The target was a protein containing the N-terminal domain of the lysozyme inhibitor LprI, from bacteria of the candidate phyla. Its binding site was almost wholly helical, with a central stretch rich in alanine and phenylalanine and charged side chains along the margins.

Target sequence, possibly one domain of the protein: MGWWALPLVLVGFWGITQLDLDCAHKSRSRAQLDRILLAEIETAEDFAQAALGEALGGCLKGADPERCRTETRQRFGTAWTKQKAQIEEKYRRILEEFEVRCRASLT

Starting design, a minibinder of 90 residues: QEEEEEEEEEEEEDDEELEKAMKSLMKFLLRAFERYVDLFDDIEDDDDDDEDSEELIKLLEDALRDLFDFFGEFFSLIKDAREEAEDEKQ

Predicted complex (target, then binder):
């Protein structure tokens, strides 16, 4: 479970050192970051919808399919809302880190 | 005879539907990976800066990790829905 955390830490440190070199790339990186954020949110939403469809299909075999579907929609909606907020916060934080490092390198 | 066939079909259908759900979500993960690779190739073609390319690769890795986390959470929710439905039969 922790084996993927090491690559994240190493990548984060490497990215910090590289980004301090060139503030001129900030506006270009911002546009590319926005494209990646949109792609991640759209992909994650499609993924959640596909997973919801599979879960709702499973409800049809139960004794109370309508209750199963209602509860399943609530659980998936709650999970998706949290995951979307986490994705958006991740990208906002990345952009803020770039701006802080760029501002610091200029002083 | 019909009862025996119905019982066997229910068990076989449950296993097949769970396997279909797993294959569908795994296929989605593979398509998401291909989508992100295509996106980064397009961005690299628009930008000649190697530093931007390495940063975008890190974002690809983070996005894939999000999807792997989502896979685990949503698959657990699929199993919960099936267990809830079975409990209600009793």
């Amino acid at each position: 479970m922790g084996w993927w955390a090491l690559p994240l830490v190493l990548v984060g440190f490497w990215g910090i050192t590289q980004l301090d070199l060139d503030c001129a790339h900030k506006s270009r990186s911002r546009a590319q970051l926005d494209r990646i954020l949109l792609a991640e949110i759209e992909t994650a939403e499609d993924f959640a919808q596909a997973a919801l469809g599979e879960a709702l299909g499973g409800c049809l075999k139960g004794a109370d399919p309508e209750r199963c579907r209602t509860e399943t929609r609530q659980r998936f909606g709650t999970a998706w809302t949290k995951q979307k907020a986490q994705i958006e916060e991740k990208y906002r934080r990345i952009l803020e880190e770039f701006e802080v490092r760029c501002r610091a390198s200029l002083t | 005879q019909e009862e025996e066939e119905e019982e066997e079909e229910e068990e076989e259908e449950d296993d097949e539907e769970l396997e279909k759900a797993m294959k569908s979500l795994m296929k989605f993960l593979l398509r998401a990976f291909e989508r992100y690779v295509d996106l980064f190739d397009d961005i690299e073609d628009d930008d000649d800066d190697d530093e931007d390319s390495e940063e975008l690769i890190k974002l690809l890795e983070d996005a894939l990790r999000d999807l792997f986390d989502f896979f685990g959470e949503f698959f657990s929710l699929i199993k919960d829905a099936r267990e809830e439905a079975e409990d209600e039969k009793q």

The binder laid two helices along this site. Its Leu25, Phe28, Leu67, Phe70, Phe71 and Phe74 gathered around target Phe47, while salt bridges reached target Lys61 and Lys90. All structures and effects here were computed, with each verdict resting on the score of a predicted interface rather than on an assay. Each variant was made from, and compared with, the incumbent, the best design up to that point.

Changing binder aspartate 14 to glutamate left the score essentially unchanged. Asp14, in the first helix, had formed a salt bridge with target Lys61, whereas the longer Glu14 found no lasting partner. The starting design remained the incumbent.

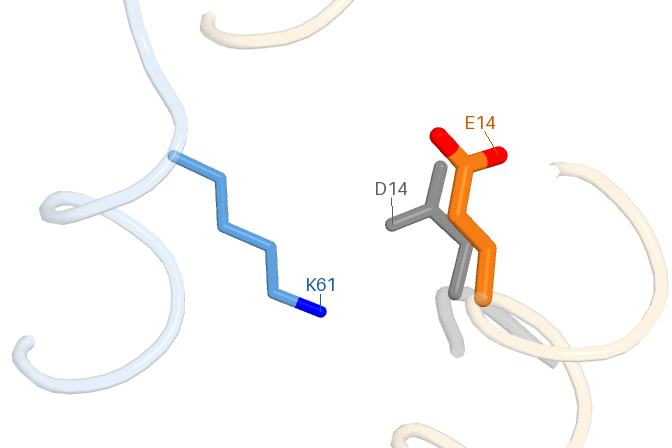
Aspartate 14 to glutamate near target Lys61, with the old side chain in gray, the new one in orange and target residues in blue. Dashes in these pictures mark polar contacts in a single prediction; only those that persist from model to model count as bonds in the text.

Aspartate 14 to asparagine was likewise neutral. The amide kept the size of the original side chain but lacked its charge, and the bridge to target Lys61 again disappeared. Both results suggested that this ion pair contributed little, as is common where water competes for the charges.

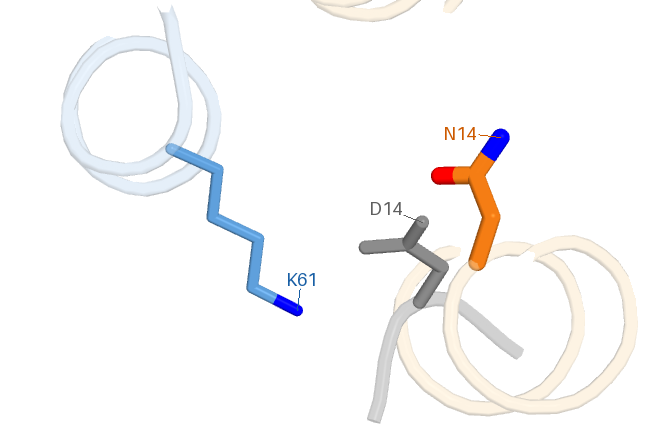
Aspartate 14 to asparagine, with target Lys61.

Tyrosine 36 to glycine was predicted to impair binding severely. The ring had projected from the first helix onto target Ala39, and without it the binder could not be placed reliably. Glycine both removes packing surface and makes a helix more flexible, so either effect may have been responsible.

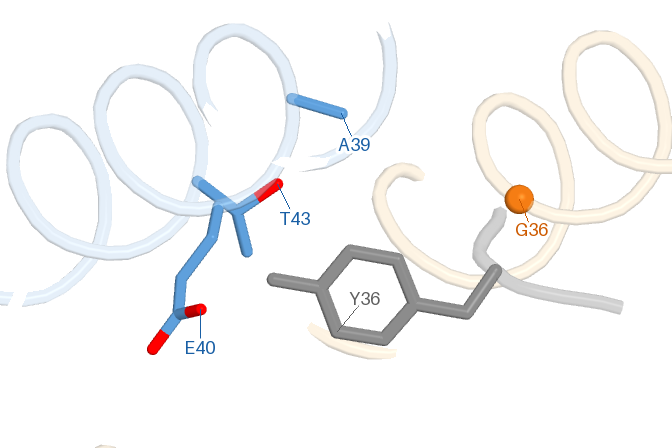
Tyrosine 36 to glycine, laid onto the incumbent's pose, with target Ala39, Glu40 and Thr43.

A variant combining glutamate 13 to arginine, isoleucine 78 to glutamine and lysine 89 to arginine was far inferior by the score. Its binding mode was uncertain. Binder Glu13 and Lys89 had made little or no contact, but Ile78 in the second helix had covered target Ala51 and Ala55. A polar amide against those methyl groups was the likeliest cause, although it was not tested alone.

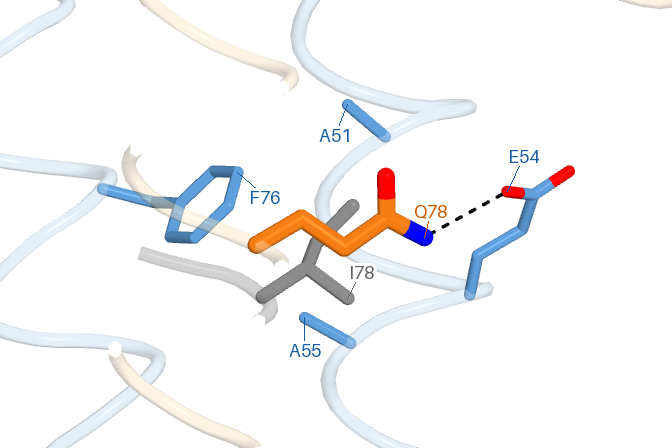
Isoleucine 78 to glutamine, with target Ala51, Glu54, Ala55 and Phe76.

Tyrosine 36 to leucine, isoleucine 43 to aspartate and glutamate 54 to tryptophan were together predicted to impair binding. Leu36 only grazed target Ala39, Asp43 gave up a faint contact with target Gln32 and Ile36, and Trp54 engaged nothing consistently. The binder also shifted, and its Leu25 left target Ala50. Weaker packing at position 36 may have contributed, but the edits could not be separated.

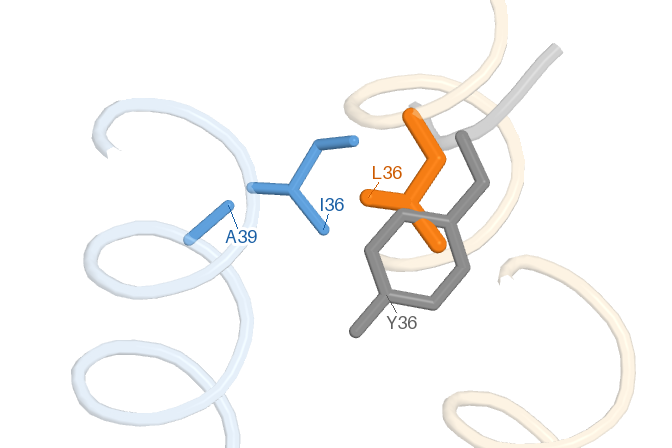
Tyrosine 36 to leucine, with the old binder laid onto the new pose beside target Ile36 and Ala39.

Alanine 63 to leucine gave a markedly inferior score. Ala63, in the second helix, had rested against target Glu40. Leucine reached target Ile36 and Tyr91 as well, but binder Leu56 and Leu67 lost their packing on target Ile36 and Phe47, respectively. The larger side chain probably acted as a wedge between closely apposed helices.

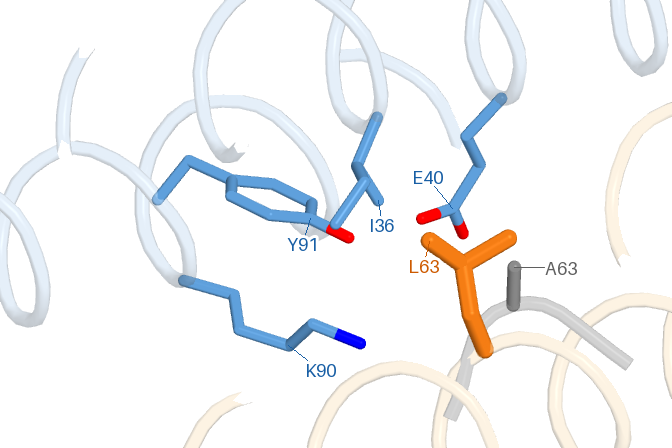
Alanine 63 to leucine among target Ile36, Glu40, Lys90 and Tyr91.

Alanine 63 to glutamate was also predicted to impair binding greatly. No dependable model of the complex emerged. A carboxylate beside target Glu40 would be repelled, but added bulk was the feature shared with leucine, which suggested a position with little room.

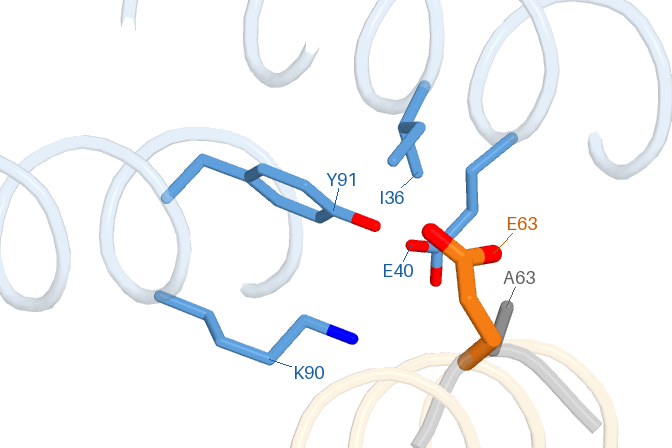
Alanine 63 to glutamate, laid onto the incumbent's pose, with target Ile36, Glu40, Lys90 and Tyr91.

Glutamate 88 to tyrosine made no appreciable difference to the score. Near the end of the second helix, it replaced an acid close to target Glu71 with a ring that lay against target Ala63 and hydrogen-bonded to Arg67. Binder Leu67 meanwhile lost contact with target Phe47, which may have offset these peripheral gains.

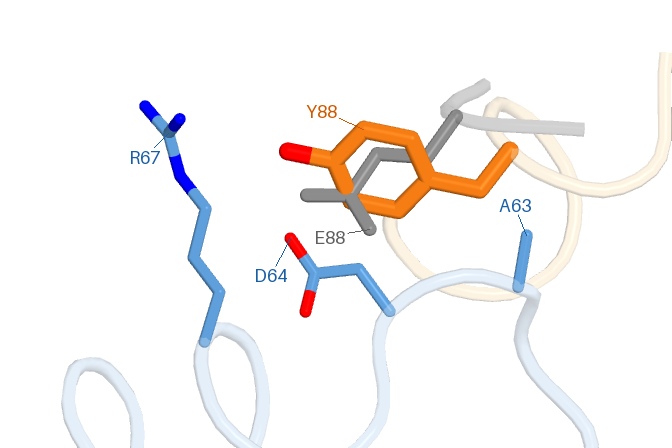
Glutamate 88 to tyrosine, with target Ala63, Asp64 and Arg67.

With leucine 77 to phenylalanine, the design was inferior by the score. The ring kept leucine's contacts with target Arg75 and Phe76 and added target Ala55 and Thr72. These contacts did not explain the decline, though a rigid ring may have fitted less comfortably than a branched chain.

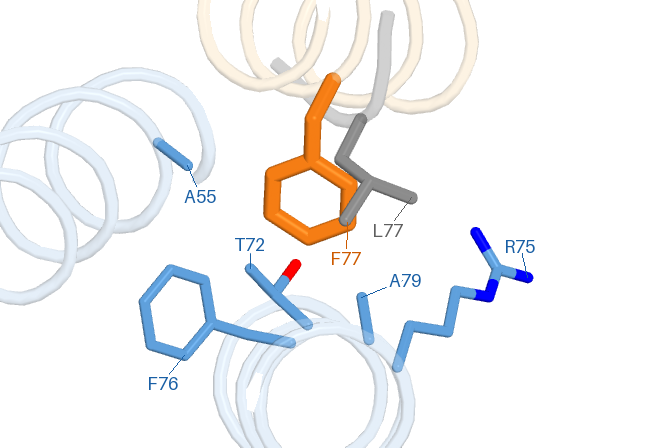
Leucine 77 to phenylalanine, with target Ala55, Thr72, Arg75 and Phe76.

Arginine 35 to leucine, aspartate 66 to asparagine and glutamate 88 to proline, made together, were predicted to impair binding sharply. The binder's position could no longer be assigned with confidence. Binder Arg35 had hydrogen-bonded to target Thr43, and Asp66 had paired with target Lys90 despite lying near the acidic Glu40. Losing either interaction, or disturbing the helix end with proline, could have contributed.

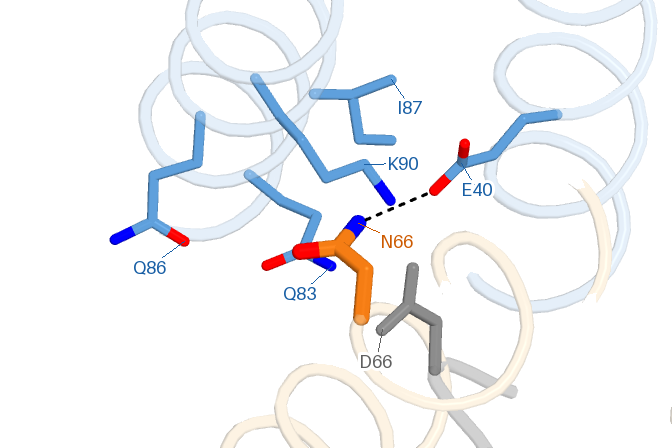
Aspartate 66 to asparagine, with target Glu40, Gln83, Gln86, Ile87 and Lys90.

The variant carrying leucine 25 to lysine, leucine 77 to methionine and arginine 82 to lysine was inferior by the score. Met77 preserved the packing on target Arg75 and Phe76, but Lys82 left target Gly58, and Lys25 abandoned target Phe47, Ala50 and Ala51. That nonpolar patch offered nothing to compensate a charge, making position 25 a plausible but unproven source of the loss.

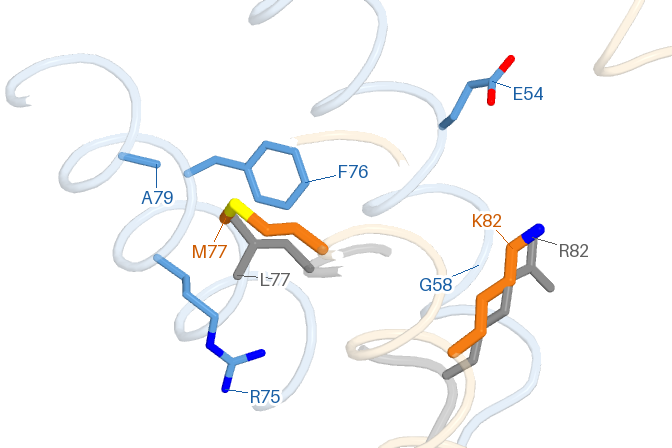
Leucine 77 to methionine and arginine 82 to lysine, with target Gly58, Arg75, Phe76 and Ala79.

Tyrosine 36 to phenylalanine scored about level with the incumbent, which was still the starting design. The ring stayed on target Ala39 while contacts elsewhere rearranged. Set beside the glycine result, this implied that the hydroxyl was dispensable and that the body of the side chain mattered.

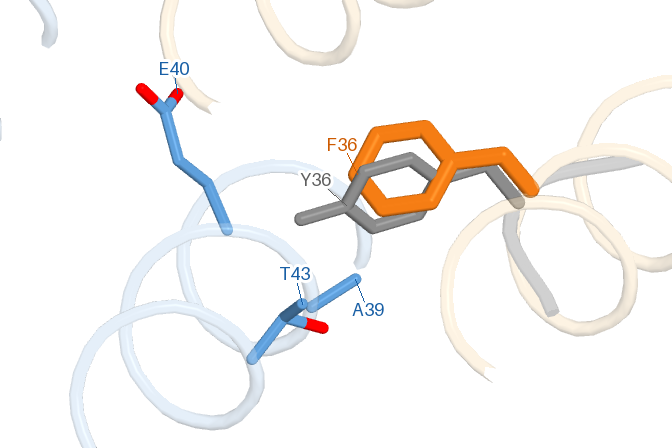
Tyrosine 36 to phenylalanine, with target Ala39, Glu40 and Thr43.

Alanine 81 to valine was predicted to improve binding. In the second helix, Ala81 had scarcely reached target Ala55, Cys68 and Thr72, whereas valine packed against Ala55 and Thr72. Its extra methyl groups apparently filled a gap, outweighing the contacts that binder Asp52 and Leu56 lost at the far end of the helix. This variant became the incumbent.

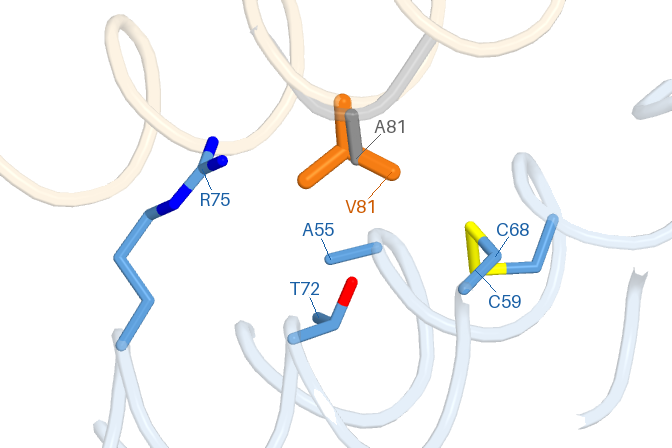
Alanine 81 to valine, with target Ala55, Cys68 and Thr72.

On this background, phenylalanine 70 to asparagine was neutral by the score and was not retained. The ring had touched target Ala44, Phe47, Gln83 and Ile87, while the amide engaged only Gln83, adding a hydrogen bond. That bond and a new salt bridge from binder Asp52 to target Lys26 may have compensated for the lost packing.

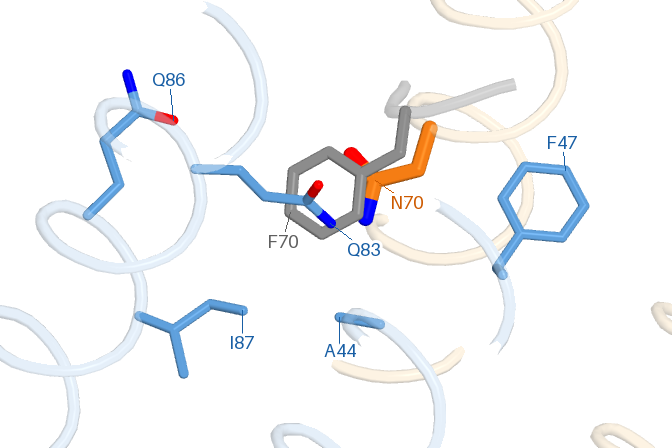
Phenylalanine 70 to asparagine, with target Ala44, Phe47, Gln83 and Ile87.

Combining glutamate 17 to serine, leucine 25 to proline and glutamate 84 to lysine produced a far inferior score. The salt bridges from binder Glu17 to target Lys61 and from binder Glu84 to target Arg75 vanished. Pro25 still met target Phe47 but no longer Ala50 or Ala51. Proline, which lacks a backbone amide hydrogen, may also have distorted the first helix, though no single edit could be blamed.

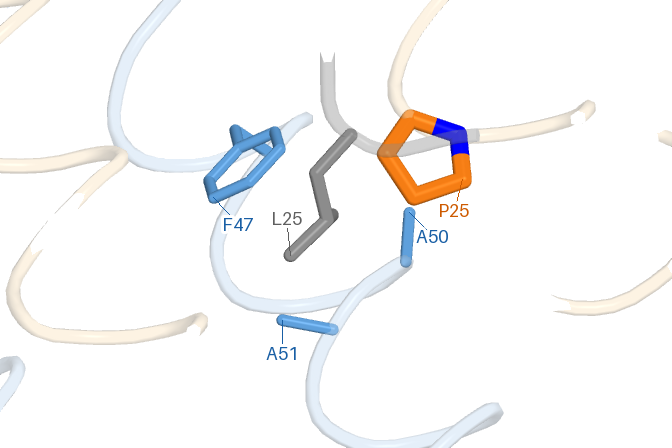
Leucine 25 to proline, with target Phe47, Ala50 and Ala51.

A variant with lysine 20 to histidine, leucine 39 to methionine and phenylalanine 74 to methionine was superior by the score. His20 hydrogen-bonded to target Glu54, where lysine had lacked a stable partner. Met39 kept target Ile36 and extended to target Arg35 and Ala39. Met74 held target Ala48, Ala51 and Phe76 while releasing Phe47 and Gln83, and binder Arg35 gained a salt bridge to target Glu42. Flexible methionines may have conformed well to this alanine-rich surface, but the credit belonged to the set. All three edits joined Val81 in the new incumbent.

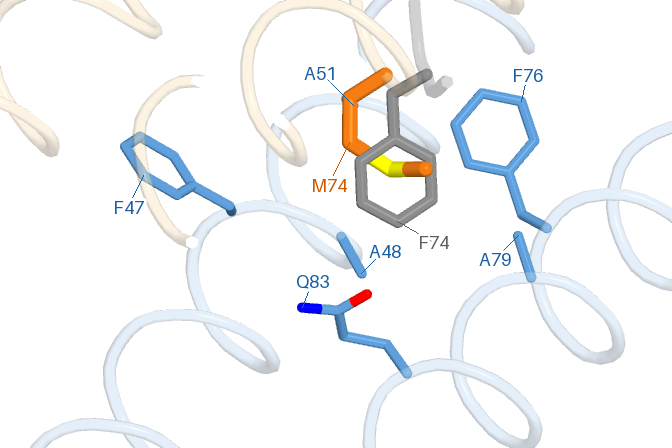
Phenylalanine 74 to methionine, with target Phe47, Ala48, Ala51, Phe76 and Gln83.

Glutamate 7 to leucine left predicted binding much as it was, and the incumbent stood. Neither side chain, early in the first helix, made persistent contact with the target, which presumably explained the indifference.

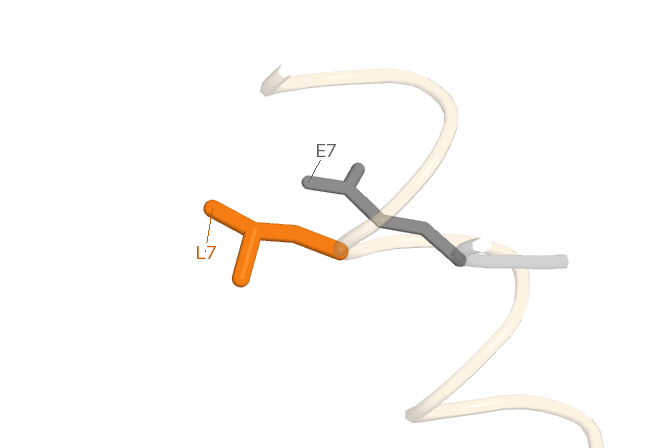
Glutamate 7 to leucine, with no target residue near enough to draw.

Glutamate 13 to leucine, leucine 59 to threonine and glutamate 73 to alanine together roughly matched the incumbent's score and were not kept. The two glutamates had only brushed target Lys61 and Ala79. Thr59 retained target Ile94 and exchanged Ile36 and Lys90 for Tyr91, suggesting that this position could accommodate a smaller, more polar residue.

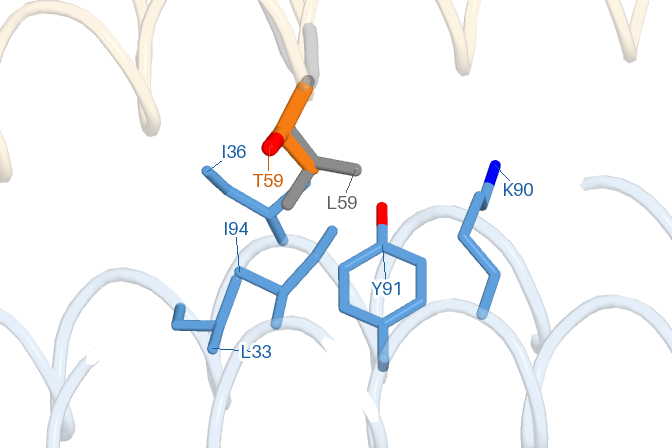
Leucine 59 to threonine, with target Ile36, Lys90, Tyr91 and Ile94.

Leucine 67 to phenylalanine, phenylalanine 70 to tryptophan and methionine 74 to tryptophan were jointly predicted to impair binding. Trp74 spread across more of the target, including Phe47, Ala79 and Trp80, but Phe67 and Trp70 both lost target Phe47, and binder Arg35 lost its bridge to target Glu42. Enlarging side chains on successive turns of the second helix may have crowded the center of the interface.

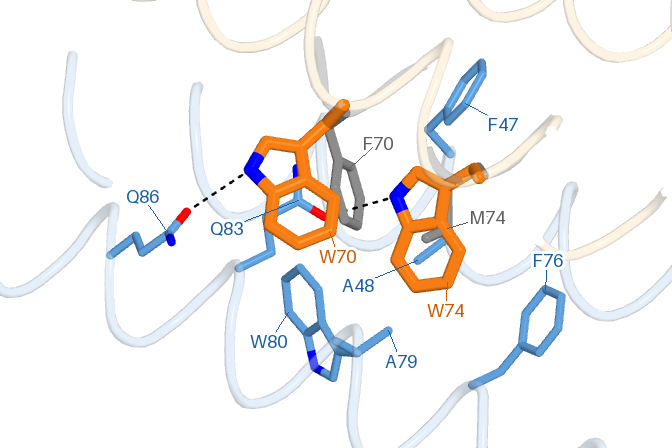
Methionine 74 to tryptophan and phenylalanine 70 to tryptophan, with target Phe47, Phe76, Trp80, Gln83 and Gln86.

The best design overall carried lysine 20 to histidine, leucine 39 to methionine, phenylalanine 74 to methionine and alanine 81 to valine. It was far superior to the starting design by the score, and its interface was predicted with confidence.

Final sequence: QEEEEEEEEEEEEDDEELEHAMKSLMKFLLRAFERYVDMFDDIEDDDDDDEDSEELIKLLEDALRDLFDFFGEMFSLIKDVREEAEDEKQ

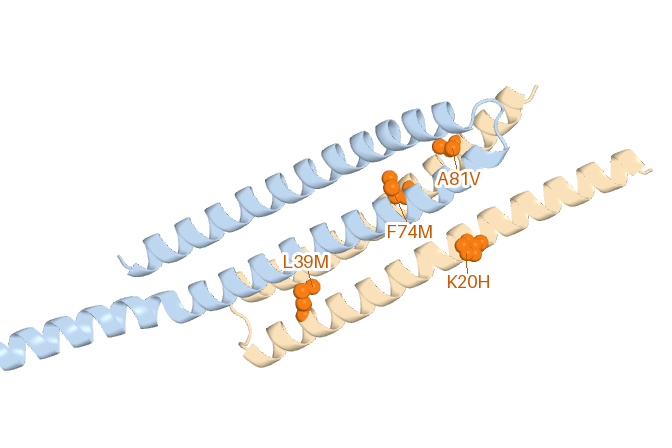
The whole final complex, with the target in pale blue, the binder in pale orange and side chains that differ from the start as orange spheres.

The predictions favored a closely fitted nonpolar face over target Phe47, Phe76 and the nearby alanines. Binder Leu25, Phe28, Leu67, Phe71, Leu77 and Ile78 supplied much of it, supported by an aromatic ring at 36, a small alanine at 63 and valine at 81, the only edit to improve the score alone. Methionines at 39 and 74 and a hydrogen-bonding histidine at 20 were favored as a group. Around this core, binder Arg35, Asp66 and Glu84 met opposite charges on target Glu42, Lys90 and Arg75, though their individual worth was not established. Binder positions 7, 14, 59, 70 and 88 each tolerated at least one substitution. The predictions disfavored glycine at 36, larger residues at 63 and phenylalanine at 77. Less certainly, because the edits came in groups, they also argued against lysine or proline at 25, a polar residue at 78 and simultaneous enlargement of 67, 70 and 74.